An arginine on a helix of the target sits at the centre of this site, where the starting nanobody meets it with both acidic and hydrophobic side chains. The target is a co-chaperone DjlA N-terminal domain-containing protein from Myxococcota.

Target: MVASPATMMDDTLRRQVCRLIAGLVVSDDDLDEHEDAFIERLLTRFQIPSTDRDTIFPIVDRSEAAEAMQALPETIQLEAFDLLIEAAAADGKIAPEEREFLATVAAVVRVDSQALEARLEAAIARR

Starting nanobody: QVQLVESGGGLVQAGGSLRLSCAASGSFFFIYVMGWYRQAPGKQRELVAAINFYYLTNYADSVKGRFTISRDNAKNTVYLQMNSLKPGDTAVYYCNLEQFTYKKDLDYWGQGTQVTVSS

Predicted starting complex, target first:
Amino acid sequence: MVASPATMMDDTLRRQVCRLIAGLVVSDDDLDEHEDAFIERLLTRFQIPSTDRDTIFPIVDRSEAAEAMQALPETIQLEAFDLLIEAAAADGKIAPEEREFLATVAAVVRVDSQALEARLEAAIARR
Amino acid sequence: QVQLVESGGGLVQAGGSLRLSCAASGSFFFIYVMGWYRQAPGKQRELVAAINFYYLTNYADSVKGRFTISRDNAKNTVYLQMNSLKPGDTAVYYCNLEQFTYKKDLDYWGQGTQVTVSS
């Protein structure tokens, strides 16, 4: 019955969300120029100083993805999922590894495979 | 596409108060910063106050303690409460939304609302 206020993220939660997003976008710690720029922009948005960049690595691997997503407040889960969809769709193709990662986290937010495919198709169409 | 609509500007005497509102509509990702910039005649546009998607605020030194930014998530609206206004606060105030996307950040701007503080 209480209205859902926006969720305040403490330092730990911010860093965990940041690691999850980075894990989808960057496949390993050997970043190319585009990936490096993405990480720096992400750190800035989460108010993580560049001197703390090492706290984001190692990136959450796909085997940890469901646990990481489940640890987030529900509002953040849904919002992080939307960004993960957009990031995965950015080049117009979804790699099998990305699809498997997304399926894992989709289950946490109760998005079945049909709904996941619809969201991916829509995101690809928007790019 | 995002549209930003400001309201609440006007003429006020020094020492007075105004509350600006900025409503965002359209489709945008949750990782964003909304805020207010101002531009006085002959000056560069400067940041006044910003609030991010997890309610972290940032203020220009010149307005700290006098202005308060807040956000209503249900309405996608940010507010700027401006107290103890000074003639130096006279400017056009612009709402800004900067959203994070995979490839680059995107900026959206309102049309601006005039705030005039008379002595």

All structures here are predicted, and each substitution's effect is inferred from the computed interface, not measured. Numbering is sequential along each chain rather than by an antibody scheme.

That arginine, target R45, forms salt bridges with binder E98 and D105 and lies against binder I31 and F100. Each round alters the reference, the best design so far.

Round 1 makes F30→D/Y55→F/Y102→H, and the modelled interaction gets much weaker. In the reference, binder F30 rests on target E79, Y55 on target A6 and M8, and Y102 on target V25, F38, A87 and A90. The variant has no reliable pose. Aspartate may be repelled by E79, and histidine may cover the nonpolar patch poorly.

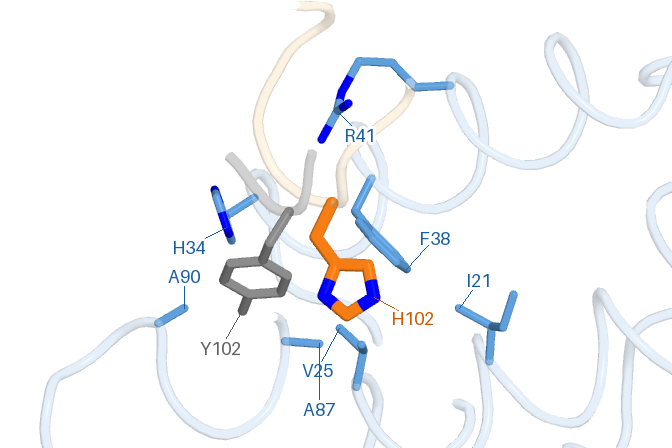
Y102→H overlaid on the reference pose near target V25, F38 and A87, with the old side chain gray, the new one orange and target residues blue. Only one of the repeated predictions is pictured each time, with dashes for its possible hydrogen bonds; the text follows the consensus of the predictions, so the two can differ.

With F30→S/L56→K in round 2, the modelled interaction is far weaker. The substitutions remove a ring from target E79 and replace the CDR2 leucine lying against target Q47. Lost packing is a possible cause, but the variant's placement is too uncertain to tell.

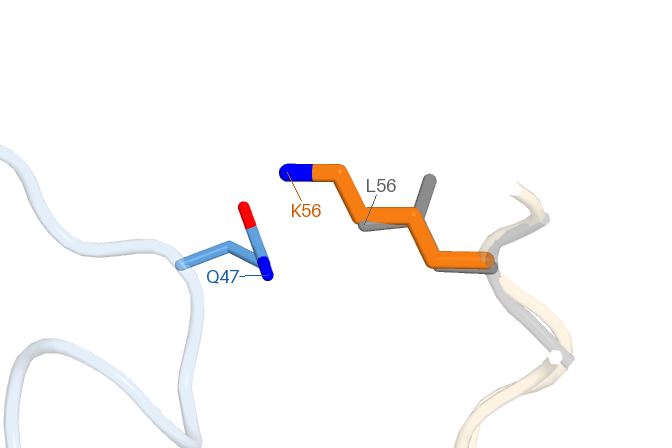
L56→K on the reference pose, beside target Q47.

Round 3, F30→W/F53→Y, weakens the modelled interaction sharply. Both positions stay aromatic, yet no dependable complex emerges. Tryptophan adds bulk beside target E79, and tyrosine brings a hydroxyl to the ring touching target F46; either could disturb the fit.

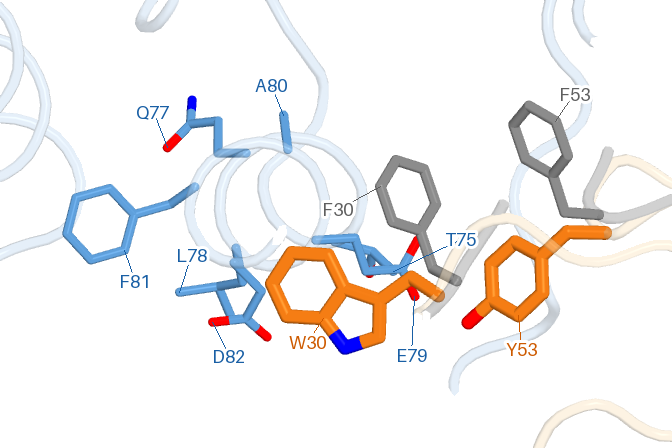
F30→W/F53→Y on the reference pose, with target E79, A80 and D82.

Round 4 brings F30→S/I31→F, and the modelled interaction becomes much stronger. In CDR1, I31 lies against target R45 and F46, whereas F31 nestles among target I21, F46, E79, A80 and L83, with backbone hydrogen bonds to R45 and E79. Binder S30 only grazes the surface, while binder F53 gains target R45 and I76. The new ring probably fills a hydrophobic pocket between helices, though its effect is not isolated. Both substitutions are kept.

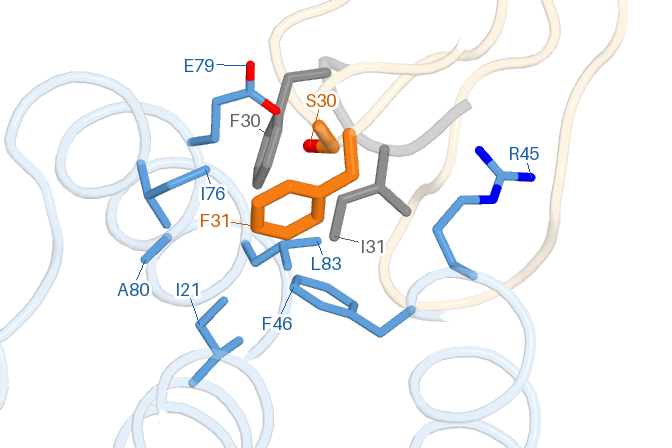
F30→S/I31→F with target I21, F46, A80 and L83.

In round 5, F31→M/F53→Y/F100→K leaves the modelled interaction far weaker. Three interface phenylalanines change together, and the pose becomes uncertain. Binder F100 in CDR3 normally contacts target F38, R41, L42, R45 and L83, so lysine would put a positive charge among hydrophobic groups and two arginines, a likely mismatch.

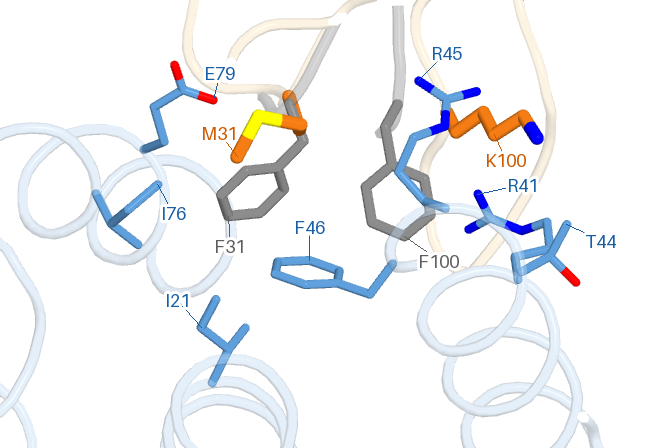
F31→M/F100→K on the reference pose, near target I21, R41, R45 and F46.

Round 6 tries Y32→F/L56→K, and the modelled interaction gets stronger. Binder residue 32 still brushes target R45 but no longer E79. Binder K56 gives up leucine's contact with target M8 and adds a hydrogen bond to target Q47, whose amide may prefer a polar partner. Both enter the reference. It now holds both substitutions from round 2, so their effect appears to depend on the surrounding sequence.

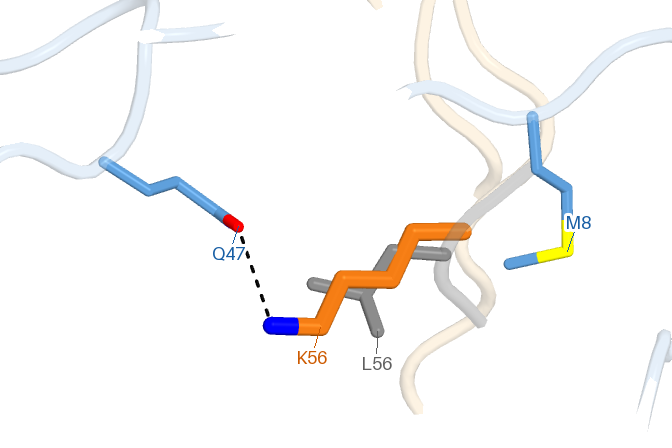
L56→K with target M8 and Q47.

F32→L/Y102→S, in round 7, makes the modelled interaction much weaker. Binder Y102 spans target V25, F38, E86, A87 and A90, with backbone hydrogen bonds to R41 and E86. Serine is too small to cover that surface, which may explain the unresolved pose, although leucine at the lightly engaged position 32 could contribute.

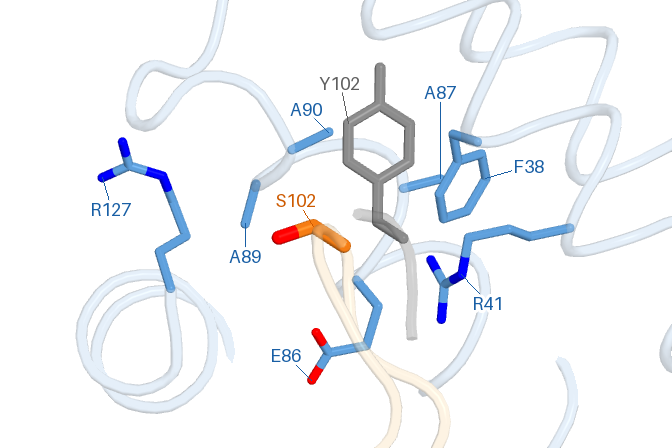
Y102→S near target F38, E86, A87 and A90.

Round 8 introduces F29→S/F31→A, and the modelled interaction weakens greatly. Binder F29 only skims target E79 and D82, while F31 occupies the pocket. No trustworthy pose results, but leaving that pocket to a methyl group seems the likelier cost.

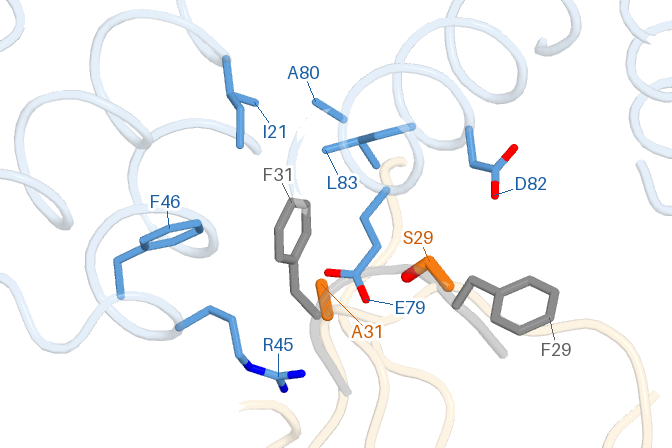
F29→S/F31→A on the reference pose, with target I21, F46, E79 and D82.

After F53→K/Y55→N/T101→Y in round 9, the modelled interaction is much weaker. Lysine replaces a ring lying on target R45, F46 and I76, where its charge may be unwelcome. Binder T101 has a backbone hydrogen bond with target R41 that a bulky ring could disturb, and binder Y55 hardly engages. With no settled pose, these explanations stay tentative.

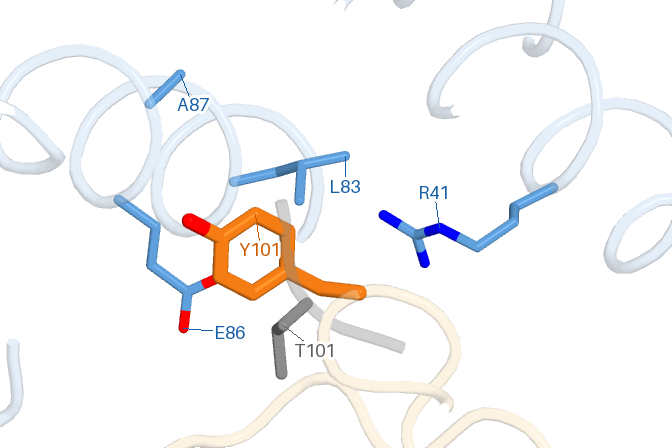
T101→Y on the reference pose, near target R41, L83 and E86.

Round 10 combines S27→N/Y102→R/K103→R and gives a far weaker modelled interaction. Binder S27 has no consistent contact and K103 only marginal ones, which points tentatively to position 102. The variant cannot be placed reliably, but arginine there would bring charge to a largely nonpolar patch next to target R41.

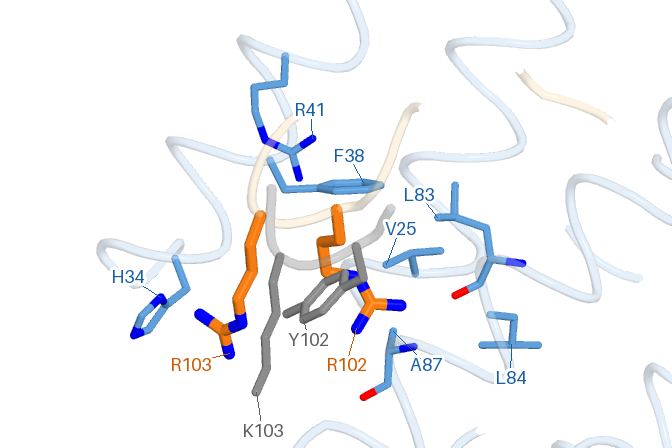
Y102→R/K103→R on the reference pose, with target V25, F38, R41 and A87.

For S30→L/F31→V/Y102→W in round 11, the modelled interaction comes out much weaker. The new side chains are all hydrophobic, yet their contacts are undetermined. Shape may matter: valine reaches less far into the pocket than phenylalanine, and tryptophan may be too broad beside target F38.

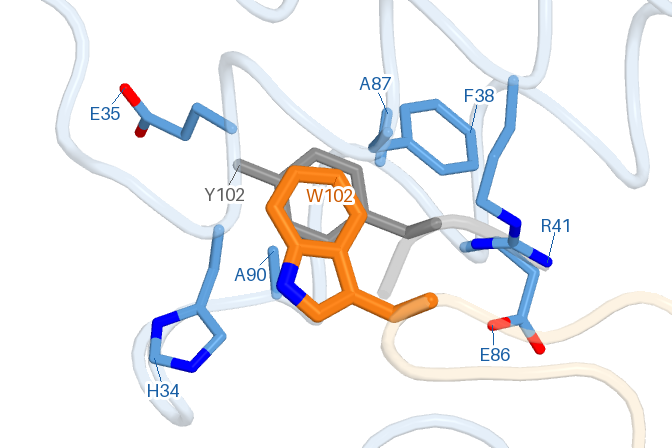
Y102→W near target H34, F38, R41 and A90.

Round 12 makes S27→N/S30→Y/Y54→F, which strengthens the modelled interaction. Binder Y30 lies across target E79, D82 and L83, which serine scarcely reaches, and hydrogen-bonds to target E86. Binder F54 keeps target M9 and R14, trading a hydrogen bond to Q47 for packing against F46 and Q47. Binder N27 has no steady partner, but binder F28 and Y55 now rest on target R126 and T7, respectively. Either new ring could account for the gain, and all three substitutions carry forward.

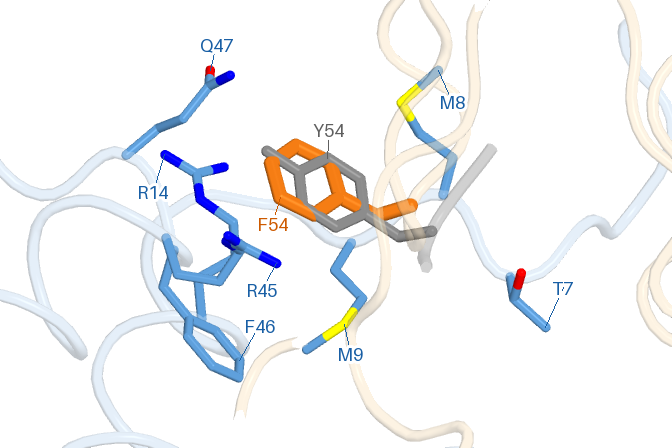
Y54→F among target M9, R14, F46 and Q47.

In round 13, F31→Y/Y55→T weakens the modelled interaction severely. The pocket around binder F31, now including target I76, is mostly nonpolar, so burying a hydroxyl there may be costly. Threonine also removes the ring lying on target T7, and no clear pose separates the two effects.

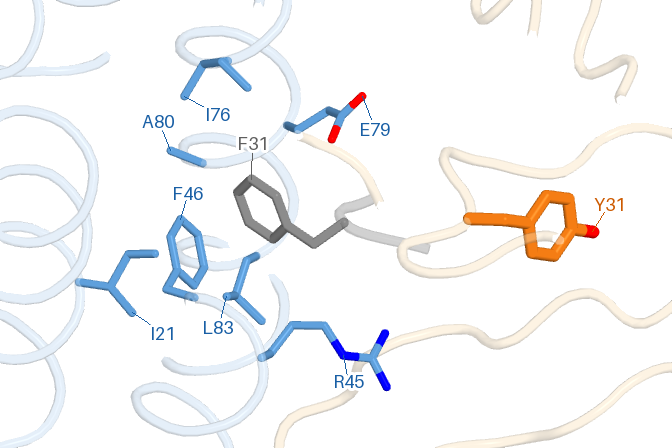
F31→Y on the reference pose, among target I21, F46, I76 and L83.

Round 14 tests F29→Y/Y55→R/K103→E, and the modelled interaction turns far weaker. Binder Y55 touches target T7, while binder F29 and K103 make only glancing contacts. These modest contacts do not explain so large a loss, and the variant's pose is unreliable.

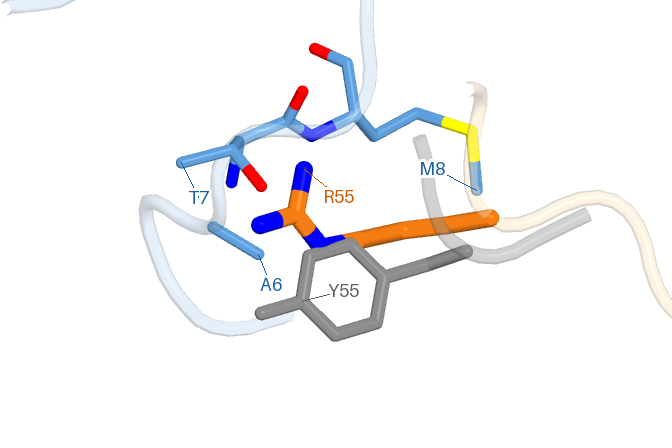
Y55→R on the reference pose, beside target A6, T7 and M8.

With F31→I/T101→K, round 15 yields a much weaker modelled interaction. Isoleucine returns to the position where it originally reaches less of the pocket, and lysine adds positive charge near target R41. Either may be why the binder finds no convincing placement.

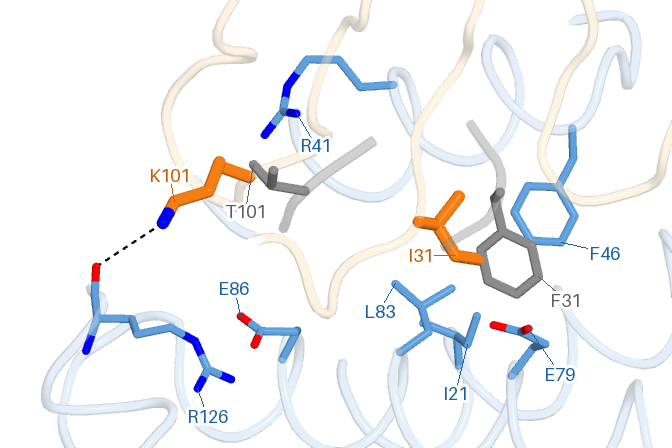
F31→I/T101→K with target I21, R41, F46 and L83.

Round 16 applies F31→A/Y55→G/D105→Y, and the modelled interaction gets far weaker. The binder loses its pocket ring, its ring on target T7, and the carboxylate that bridges target R41 and R45. The pose is uncertain, and any of these losses could contribute.

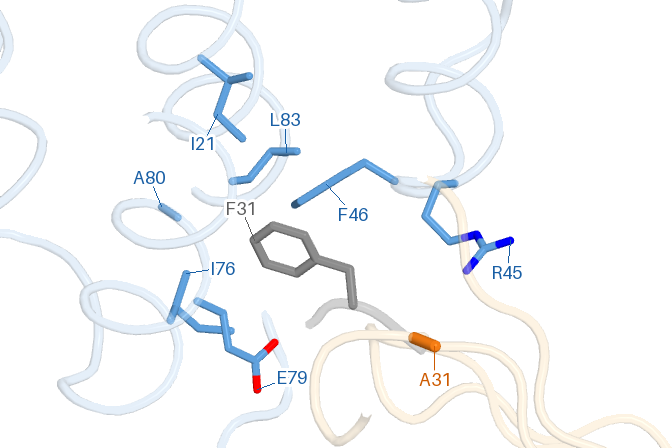
F31→A on the reference pose, among target I21, F46, A80 and L83.

The best design overall comes from round 12. It differs from the start by S27→N/F30→Y/I31→F/Y32→F/Y54→F/L56→K, and its modelled interaction is much stronger.

Final nanobody: QVQLVESGGGLVQAGGSLRLSCAASGNFFYFFVMGWYRQAPGKQRELVAAINFFYKTNYADSVKGRFTISRDNAKNTVYLQMNSLKPGDTAVYYCNLEQFTYKKDLDYWGQGTQVTVSS

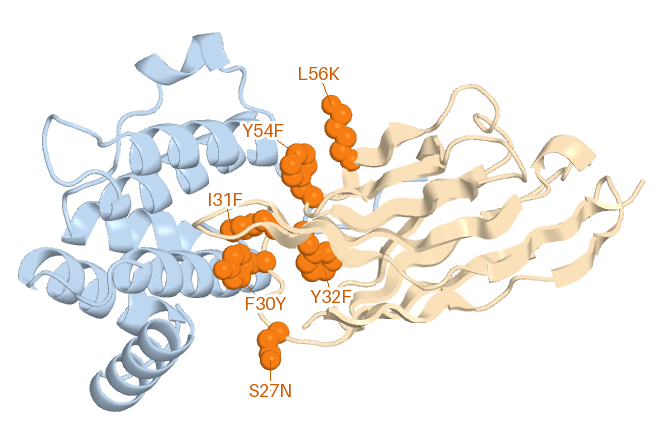
The final complex, with the target pale blue, the binder pale orange and side chains that differ from the start as orange spheres.

For this target, the predictions favor aromatic rings on the hydrophobic patches and acids beside the central arginines. Phenylalanine at binder position 31 suits the pocket lined by target I21, F46, I76, A80 and L83. In CDR2, F53 and F54 lie against target F46. In CDR3, F100 and Y102 cover the surface around target F38, while E98 pairs with target R45 and D105 with both R41 and R45. At the edges, the favored design offers hydrogen-bond donors: binder Y30 to target E86, and binder K56 to target Q47.

The predictions disfavor designs that replace F31, F53 or Y102, even with another aromatic, or that put positive charge at binder positions 53 or 100 to 102. Because every round changes several residues, these preferences are patterns across variants rather than isolated effects.